# An antibody Fv against a Clostridium immunoglobulin-like domain-containing protein

The surface this antibody covers is made mostly of loops, with two neighbouring tryptophans among smaller and polar residues. It belongs to an immunoglobulin-like domain-containing protein from Clostridium.

Target sequence: MSNVPEKEAPVISGVKDVNLNINDKFNPLDGVSASDKTDGDLTSKIKVTGTVDTSKAGTYKLTYEVSNSKGVKTTKTCTVTVGTPAQNDTYDPSKVYNGGDKVVYNGKQYLCKWWVQGQAPGTTDAWQAL

Starting Fv: VH: DVQLQESGPSLVKPSQTLSLTCSVTGDSVSSGLWSWIRKFPGNRLEYMGFVNPGGIAFYNPSLKSRISITRDTSKNQYYLDLNSVTTEDTATYYCANLYLDYWGQGTLVTVSA VL: DIVLTQSPATLSVTPGNSVSLSCRASQSLFSVLHWYQQKSHESPRLLIKYASTLVSGIPSRFSGSGSGTDFTLSINSVETEDFGMYFCQQGLKFPLTFGGGTKLEIK

The two are predicted to dock like this:
Amino acid sequence: MSNVPEKEAPVISGVKDVNLNINDKFNPLDGVSASDKTDGDLTSKIKVTGTVDTSKAGTYKLTYEVSNSKGVKTTKTCTVTVGTPAQNDTYDPSKVYNGGDKVVYNGKQYLCKWWVQGQAPGTTDAWQAL
Amino acid sequence: DVQLQESGPSLVKPSQTLSLTCSVTGDSVSSGLWSWIRKFPGNRLEYMGFVNPGGIAFYNPSLKSRISITRDTSKNQYYLDLNSVTTEDTATYYCANLYLDYWGQGTLVTVSA
Amino acid sequence: DIVLTQSPATLSVTPGNSVSLSCRASQSLFSVLHWYQQKSHESPRLLIKYASTLVSGIPSRFSGSGSGTDFTLSINSVETEDFGMYFCQQGLKFPLTFGGGTKLEIK
């Protein structure tokens, strides 16, 4: 594959991962724009593939694509998560945790059973897997 | 077998800084949480704070910005500094480990003019 | 801060009798409540951890019970060596707090 750079490709701005509650309204083009040095504003030319069912918890992928008049294509992707957990504070070893606190550590949720500092879930009985 | 021993002055004047040392044997100051507790006349106990393995200290809010807990891992010691003392800081001061199952013998510090 | 209220403040007992000491918390501790003994001129000694677990080396005449906000330390057949102060301590939330103590004294 040649490493000769394309001189001008369109730029897609505003594509980002999104977290939604169940049944939130969602428009994939909100806040998304595209521009090109030659063709100017290409926002109306963006094609989005993928669907998000906001009534079902899960992760969904969207792909944004735009081409300029010279046939140069730009692609961006994002993940839309529906049914985001209400509190997903990741375990922070610099914090004091008290009984009743909850954390996420290595993809699992834990309940703090008593005061602890600096001891991660799985290394002390102070944490109960949920 | 863990042992802790407090040392420092027994008399401090008001407005000065109370400074105490805890010498630890049988365990490393760098591998645990190490506490200061005090017992007032009348038998009231107050947990003052601790220093963690990374040298970061956490304090009882009742002591606000007056307290500092530090350590010297090369000497296997940790320290209490209590600033701007008054007669109300007269107490027996104890060092102790995380689980409060190993205590020093305590040292009485009197704050008096 | 979690407030621990111990009662009675002083308990007079003849050796050989049994006693119960109360500790009440301002909020639920579940079972994260510990008991200490402190004799004159000594450091506190941990007796019971997590409400009911007897610490190794502590005589079996000591026992703990309770959960939530109400906790009891019981001493079966008090011995002369048991006289002194008894403190409860909560480990649920920082900063750790102690009860005001119960003095166990000879009648």
């Amino acid at each position: 594959m040649s490493n000769v750079p394309e001189k001008e490709a369109p730029v897609i701005s505003g594509v980002k991962d999104v977290n939604l509650n169940i049944n939130d309204k969602f428009n994939p083009l909100d806040g998304v724009s595209a521009s090109d040095k030659t063709d100017g504003d290409l926002t109306s030319k963006i094609k989005v593939t993928g669907t998000v069912d906001t009534s079902k918890a899960g992760t969904y992928k969207l792909t944004y694509e735009v081409s300029n008049s010279k046939g140069v294509k730009t692609t961006k992707t994002c993940t839309v998560t529906v049914g985001t957990p209400a509190q997903n504070d990741t375990y922070d070893p610099s914090k004091v945790y008290n009984g009743g606190d909850k954390v996420v550590y290595n993809g699992k949720q834990y309940l703090c059973k008593w005061w602890v500092q600096g001891q991660a879930p799985g290394t002390t009985d102070a944490w109960q897997a949920l | 077998d863990v042992q802790l021993q407090e040392s420092g002055p027994s008399l401090v004047k008001p407005s000065q800084t109370l400074s105490l040392t805890c010498s630890v044997t049988g365990d490393s100051v760098s591998s645990g949480l190490w506490s200061w507790i005090r017992k007032f006349p009348g038998n009231r106990l107050e947990y003052m704070g601790f220093v963690n393995p990374g040298g970061i200290a956490f304090y009882n809010p009742s002591l606000k910005s007056r307290i500092s807990i530090t350590r010297d891992t090369s000497k296997n010691q940790y320290y209490l500094d209590l600033n701007s003392v008054t007669t109300e800081d007269t107490a027996t001061y104890y060092c102790a480990n995380l689980y409060l199952d190993y205590w020093g013998q305590g040292t009485l510090v009197t704050v008096s003019a | 801060d979690i407030v621990l209220t111990q009662s009675p403040a002083t308990l007079s007992v003849t050796p050989g009798n049994s006693v119960s000491l109360s500790c009440r918390a301002s909020q639920s501790l579940f079972s994260v409540l510990h008991w200490y003994q402190q004799k004159s001129h000594e450091s506190p000694r941990l007796l019971i951890k997590y409400a009911s677990t007897l610490v190794s080396g502590i005589p079996s005449r000591f026992s703990g019970s309770g959960s939530g906000t109400d906790f009891t330390l019981s001493i079966n057949s008090v011995e002369t060596e048991d006289f002194g102060m008894y403190f409860c301590q909560q480990g649920l939330k920082f900063p750790l707090t102690f009860g005001g103590g119960t003095k166990l004294e000879i009648k």

Binder residues carry H: for the heavy chain or L: for the light chain, numbered sequentially along each; target residues have no prefix. All structures and outcomes here are computed predictions, and none has been confirmed by experiment.

## Variant 1

Q: In CDR-L3, L:Gly91 and L:Leu92 both form backbone hydrogen bonds with Trp115, and L:Leu92 also bonds with and rests against Gly99. Is binding predicted to be weaker or stronger with L:Gly91→Arg/L:Leu92→Pro?

A: Weaker, with no reliable pose. Proline lacks a backbone NH to donate, and arginine may crowd the site, but their effects cannot be separated.

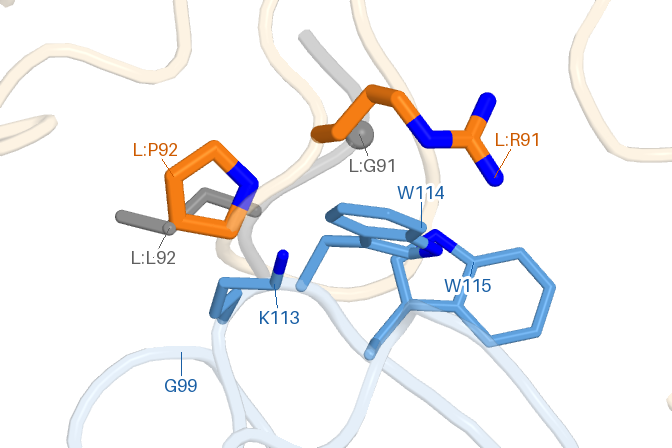
L:Gly91→Arg/L:Leu92→Pro near Gly99, Lys113, Trp114 and Trp115, with old side chains gray, new ones orange and target residues blue. Each close-up shows one of several predicted models, with close polar atoms joined by dashes; the description keeps to bonds found in a majority of the models.

## Variant 2

Q: L:Tyr50, in CDR-L2, lies against Trp114. Claim: the L:Tyr50→Phe variant and the current lead, still the starting design, have about equal predicted affinity. True or false?

A: False; the variant is predicted to bind better and becomes the lead. Phenylalanine keeps the Trp114 contact, so the ring appears sufficient. Dropping the hydroxyl may reduce the cost of shedding water.

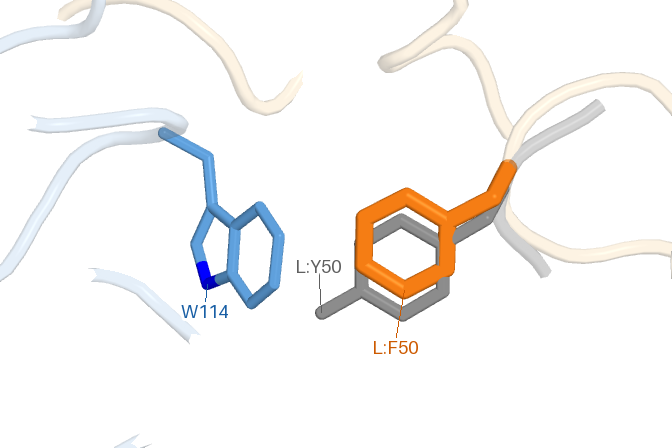
L:Tyr50→Phe beside Trp114.

## Variant 3

Q: H:Ile56, in CDR-H2, has no consistent target contact. Does H:Ile56→Arg enhance predicted affinity over the current lead?

A: No, it is comparable, and the lead stays. Arginine gains a hydrogen bond to the Ser94 backbone, but a bond at the rim probably does little more than replace one to water.

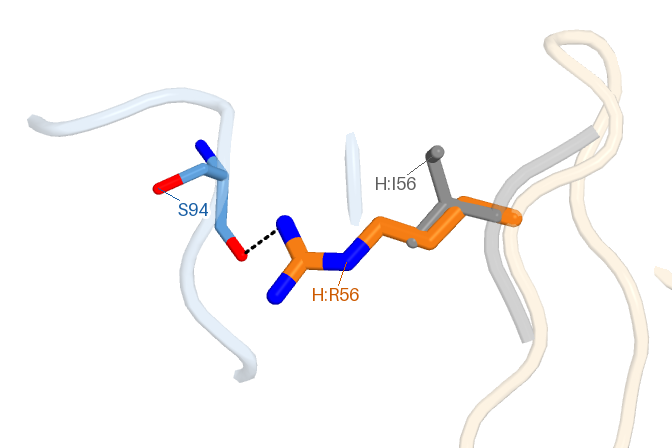
H:Ile56→Arg beside Ser94.

## Variant 4

Q: L:Leu92 packs against Gly99 and makes backbone bonds with Gly99 and Trp115. Which better describes the L:Leu92→Ala variant in the prediction: a stronger binder than the current lead, or a weaker one?

A: A much weaker one. The backbone bonds survive, but the packing disappears. Because glycine has no side chain, the binder probably needs to supply the bulk that closes this gap.

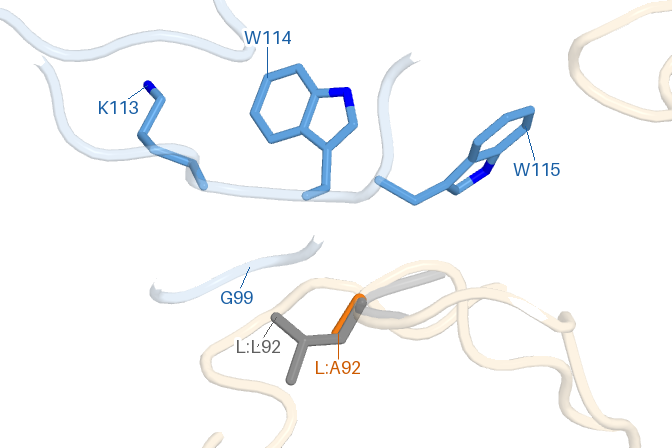
L:Leu92→Ala with Gly99, Lys113, Trp114 and Trp115.

## Variant 5

Q: Consider again the leucine covering Gly99. Weaker or stronger: the modelled binding with L:Leu92→Arg?

A: Far weaker, and the complex cannot be placed with confidence. Size alone seems insufficient, and a positive charge near Lys113 may be unwelcome.

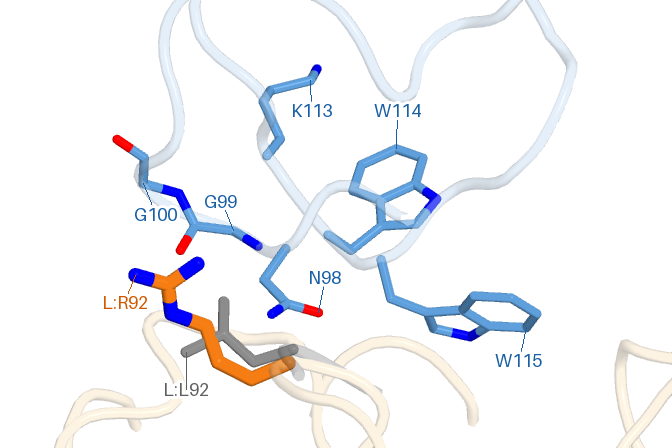
L:Leu92→Arg laid onto the current lead's pose, with Asn98, Gly99, Gly100, Lys113, Trp114 and Trp115.

## Variant 6

Q: L:Phe94, in CDR-L3, contacts Val96 and hydrogen-bonds to Asn98 through its backbone. Claim: L:Phe94→Glu leaves predicted binding about equal to the current lead's. True or false?

A: False; predicted binding is far worse. Glutamate keeps both contacts and also touches Trp115, while H:Leu33 loses its packing on that tryptophan. Burying a charge against valine is probably costly.

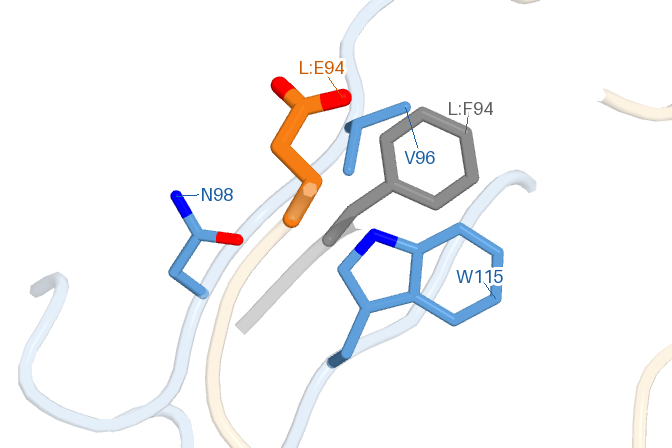
L:Phe94→Glu with Val96, Asn98 and Trp115.

## Variant 7

Q: H:Leu33, in CDR-H1, rests on Trp115, and H:Phe58, in CDR-H2, covers Val96 and Gln117. Is H:Leu33→Ile/H:Phe58→Ser expected to enhance affinity over the current lead?

A: No, expected affinity is greatly diminished, and no dependable pose emerges. Serine gives up a broad aromatic surface and isoleucine branches closer to the backbone; either could spoil the fit.

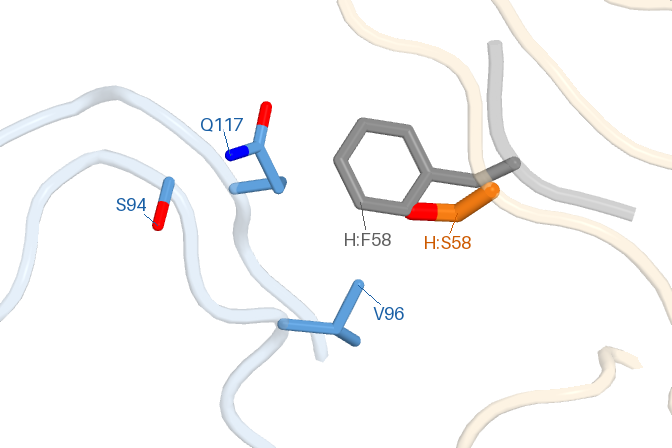
H:Phe58→Ser, one of the two replacements, with Ser94, Val96 and Gln117.

## Variant 8

Q: H:Phe50, in CDR-H2, packs against both Trp115 and Gln117. Is the H:Phe50→Arg variant modelled as a stronger binder than the current lead, or a weaker one?

A: A far weaker one, with an uncertain pose. A flexible, charged side chain is likely a poor substitute for a flat, nonpolar ring here.

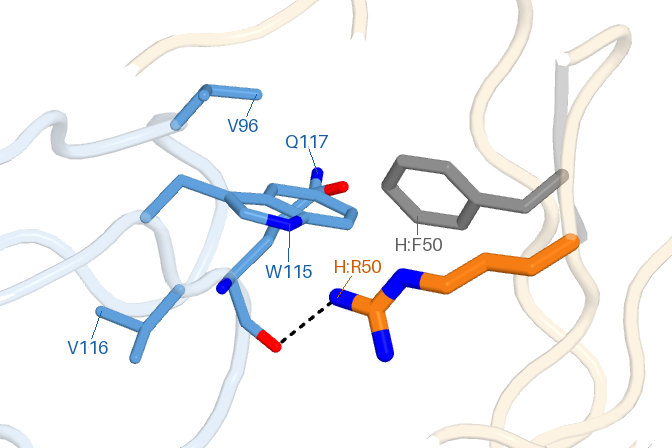
H:Phe50→Arg with Val96, Trp115, Val116 and Gln117.

## Variant 9

Q: The same ring, against Trp115 and Gln117, now gives way to a neutral amide. Weaker or stronger: predicted binding with H:Phe50→Gln?

A: Much weaker, again without a trustworthy pose. Since glutamine is uncharged, the loss of aromatic packing is the simpler explanation for both results at this position.

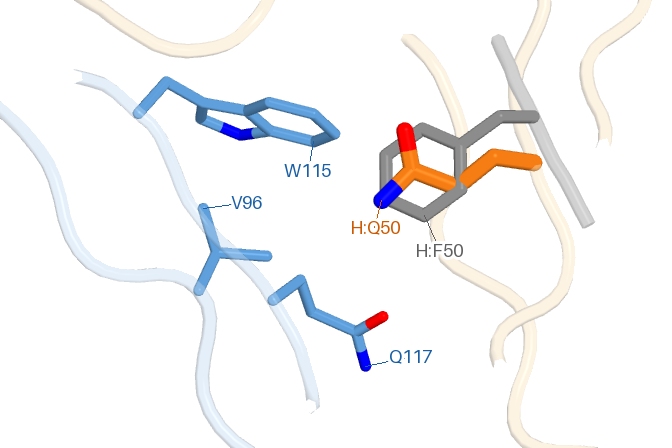
H:Phe50→Gln with Val96, Trp115 and Gln117.

## Variant 10

Q: L:Gly91 and L:Leu92 make backbone bonds with Trp115, and the leucine also holds Gly99. Claim: the L:Gly91→Asn/L:Leu92→Tyr variant and the current lead are predicted to bind about equally. True or false?

A: False; predicted binding improves, and both replacements are carried forward. The backbone bonds remain, and asparagine adds packing and another hydrogen bond with Trp115. Tyrosine covers Gly99, reaches Lys113 and bonds to the Gly100 backbone. A large neutral ring plausibly suits this spot, though the pair must share the credit.

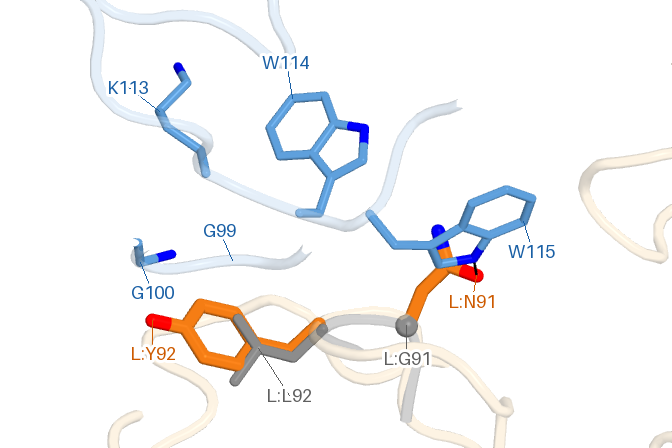
L:Gly91→Asn/L:Leu92→Tyr with Gly99, Gly100, Lys113, Trp114 and Trp115.

## Variant 11

Q: L:Leu96, in CDR-L3, makes nonpolar contact with Trp115. Does the L:Leu96→Asp variant show enhanced computed affinity over the current lead?

A: Yes, the computed affinity is greatly enhanced, and this becomes the lead. Aspartate trades the packing for a hydrogen bond to Trp115. Tryptophan's ring NH is a donor, and supplying it with an acceptor probably matters more than one additional greasy neighbour.

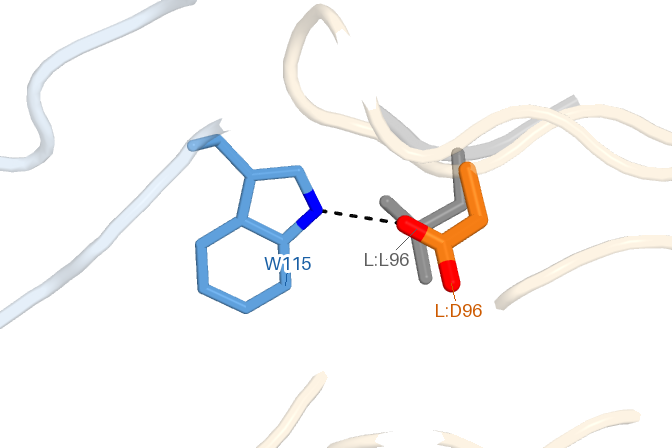
L:Leu96→Asp beside Trp115.

## Variant 12

Q: H:Asn52, in CDR-H2, hydrogen-bonds to Gln117, while H:Tyr99, in CDR-H3, grazes Trp114, Gln119 and Thr124. Does H:Asn52→Asp/H:Tyr99→Phe give a stronger predicted binder than the current lead, or a weaker one?

A: A weaker one. Aspartate only brushes Gln117, and phenylalanine keeps just a faint contact with Trp114. The lost hydrogen bond is a plausible cause, but the missing hydroxyl may contribute.

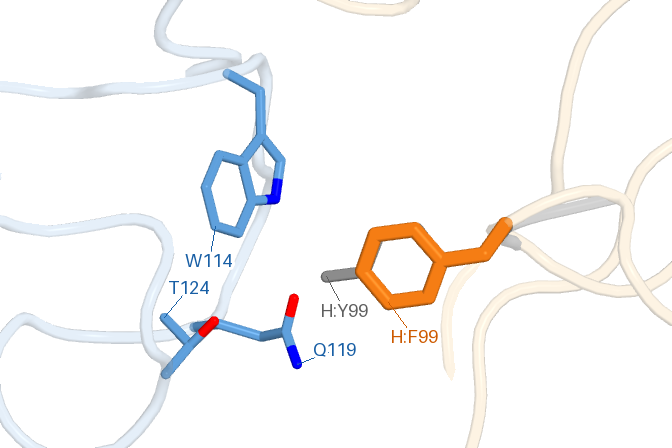
H:Tyr99→Phe, one of the two replacements, with Trp114, Gln119 and Thr124.

## Variant 13

Q: In the current lead, L:Phe94 touches Trp115 as well as Val96 and keeps its backbone bond to Asn98. Is modelled binding weaker or stronger with L:Phe94→Pro?

A: Far weaker, with no convincing pose. Proline removes both the aromatic ring and the backbone NH, so it may disrupt packing and the Asn98 bond together.

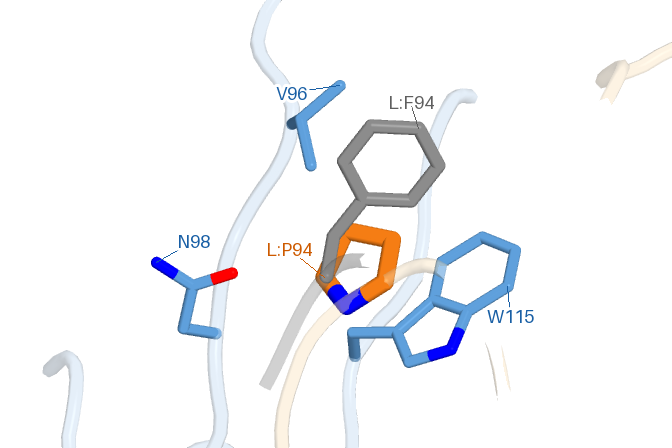
L:Phe94→Pro with Val96, Asn98 and Trp115.

## Variant 14

Q: L:Tyr92 engages Gly99, Gly100, Lys113 and Trp115, and L:Phe94 engages Val96, Asn98 and Trp115. Claim: L:Tyr92→Ser/L:Phe94→Ile about matches the current lead in predicted affinity. True or false?

A: False; the variant is predicted to bind worse. Serine keeps only the backbone bonds, while isoleucine preserves the contacts at position 94. Elsewhere, H:Phe58 loses Val96 and Gln117, and H:Tyr99 settles against Trp114. The small serine echoes the alanine result, although neither replacement is isolated.

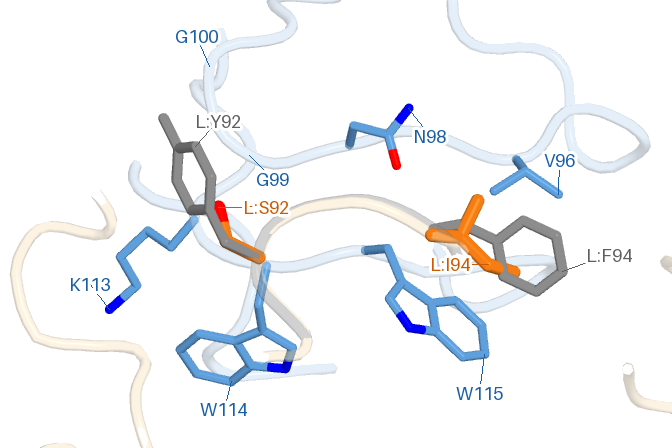
L:Tyr92→Ser/L:Phe94→Ile with Val96, Asn98, Gly99, Gly100, Lys113, Trp114 and Trp115.

## What this target wants

The best design is variant 11, carrying L:Tyr50→Phe/L:Gly91→Asn/L:Leu92→Tyr/L:Leu96→Asp. It is predicted to bind far better than the start, with a confidently modelled interface.

Final Fv: VH: DVQLQESGPSLVKPSQTLSLTCSVTGDSVSSGLWSWIRKFPGNRLEYMGFVNPGGIAFYNPSLKSRISITRDTSKNQYYLDLNSVTTEDTATYYCANLYLDYWGQGTLVTVSA VL: DIVLTQSPATLSVTPGNSVSLSCRASQSLFSVLHWYQQKSHESPRLLIKFASTLVSGIPSRFSGSGSGTDFTLSINSVETEDFGMYFCQQNYKFPDTFGGGTKLEIK

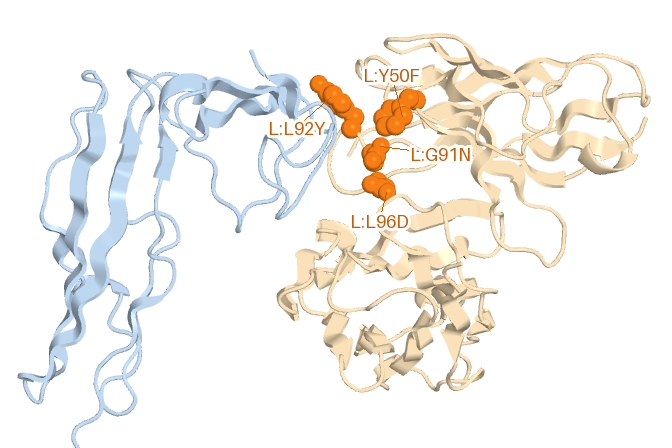
The final complex, with the target pale blue, the binder pale orange and side chains that differ from the start as orange spheres.

The predictions favor enclosing Trp115 with nonpolar side chains (H:Leu33, H:Phe50, H:Leu98 and L:Phe94) while offering it a hydrogen-bond acceptor at L:Asp96. They favor phenylalanine over tyrosine at L:50, against Trp114.

CDR-L3 supplies backbone bonds to Asn98, Gly99 and Trp115, and does best with a large neutral side chain at L:92. The favored tyrosine comes paired with L:Asn91, which retains only its backbone bond in the final model. On the heavy chain, the best design keeps H:Asn52 bonded to Gln117 and H:Phe58 over Val96 and Gln117.

The predictions disfavor proline at the backbone-bonding positions of CDR-L3, small or positive side chains at L:92, glutamate at L:94, and polar replacements for H:Phe50.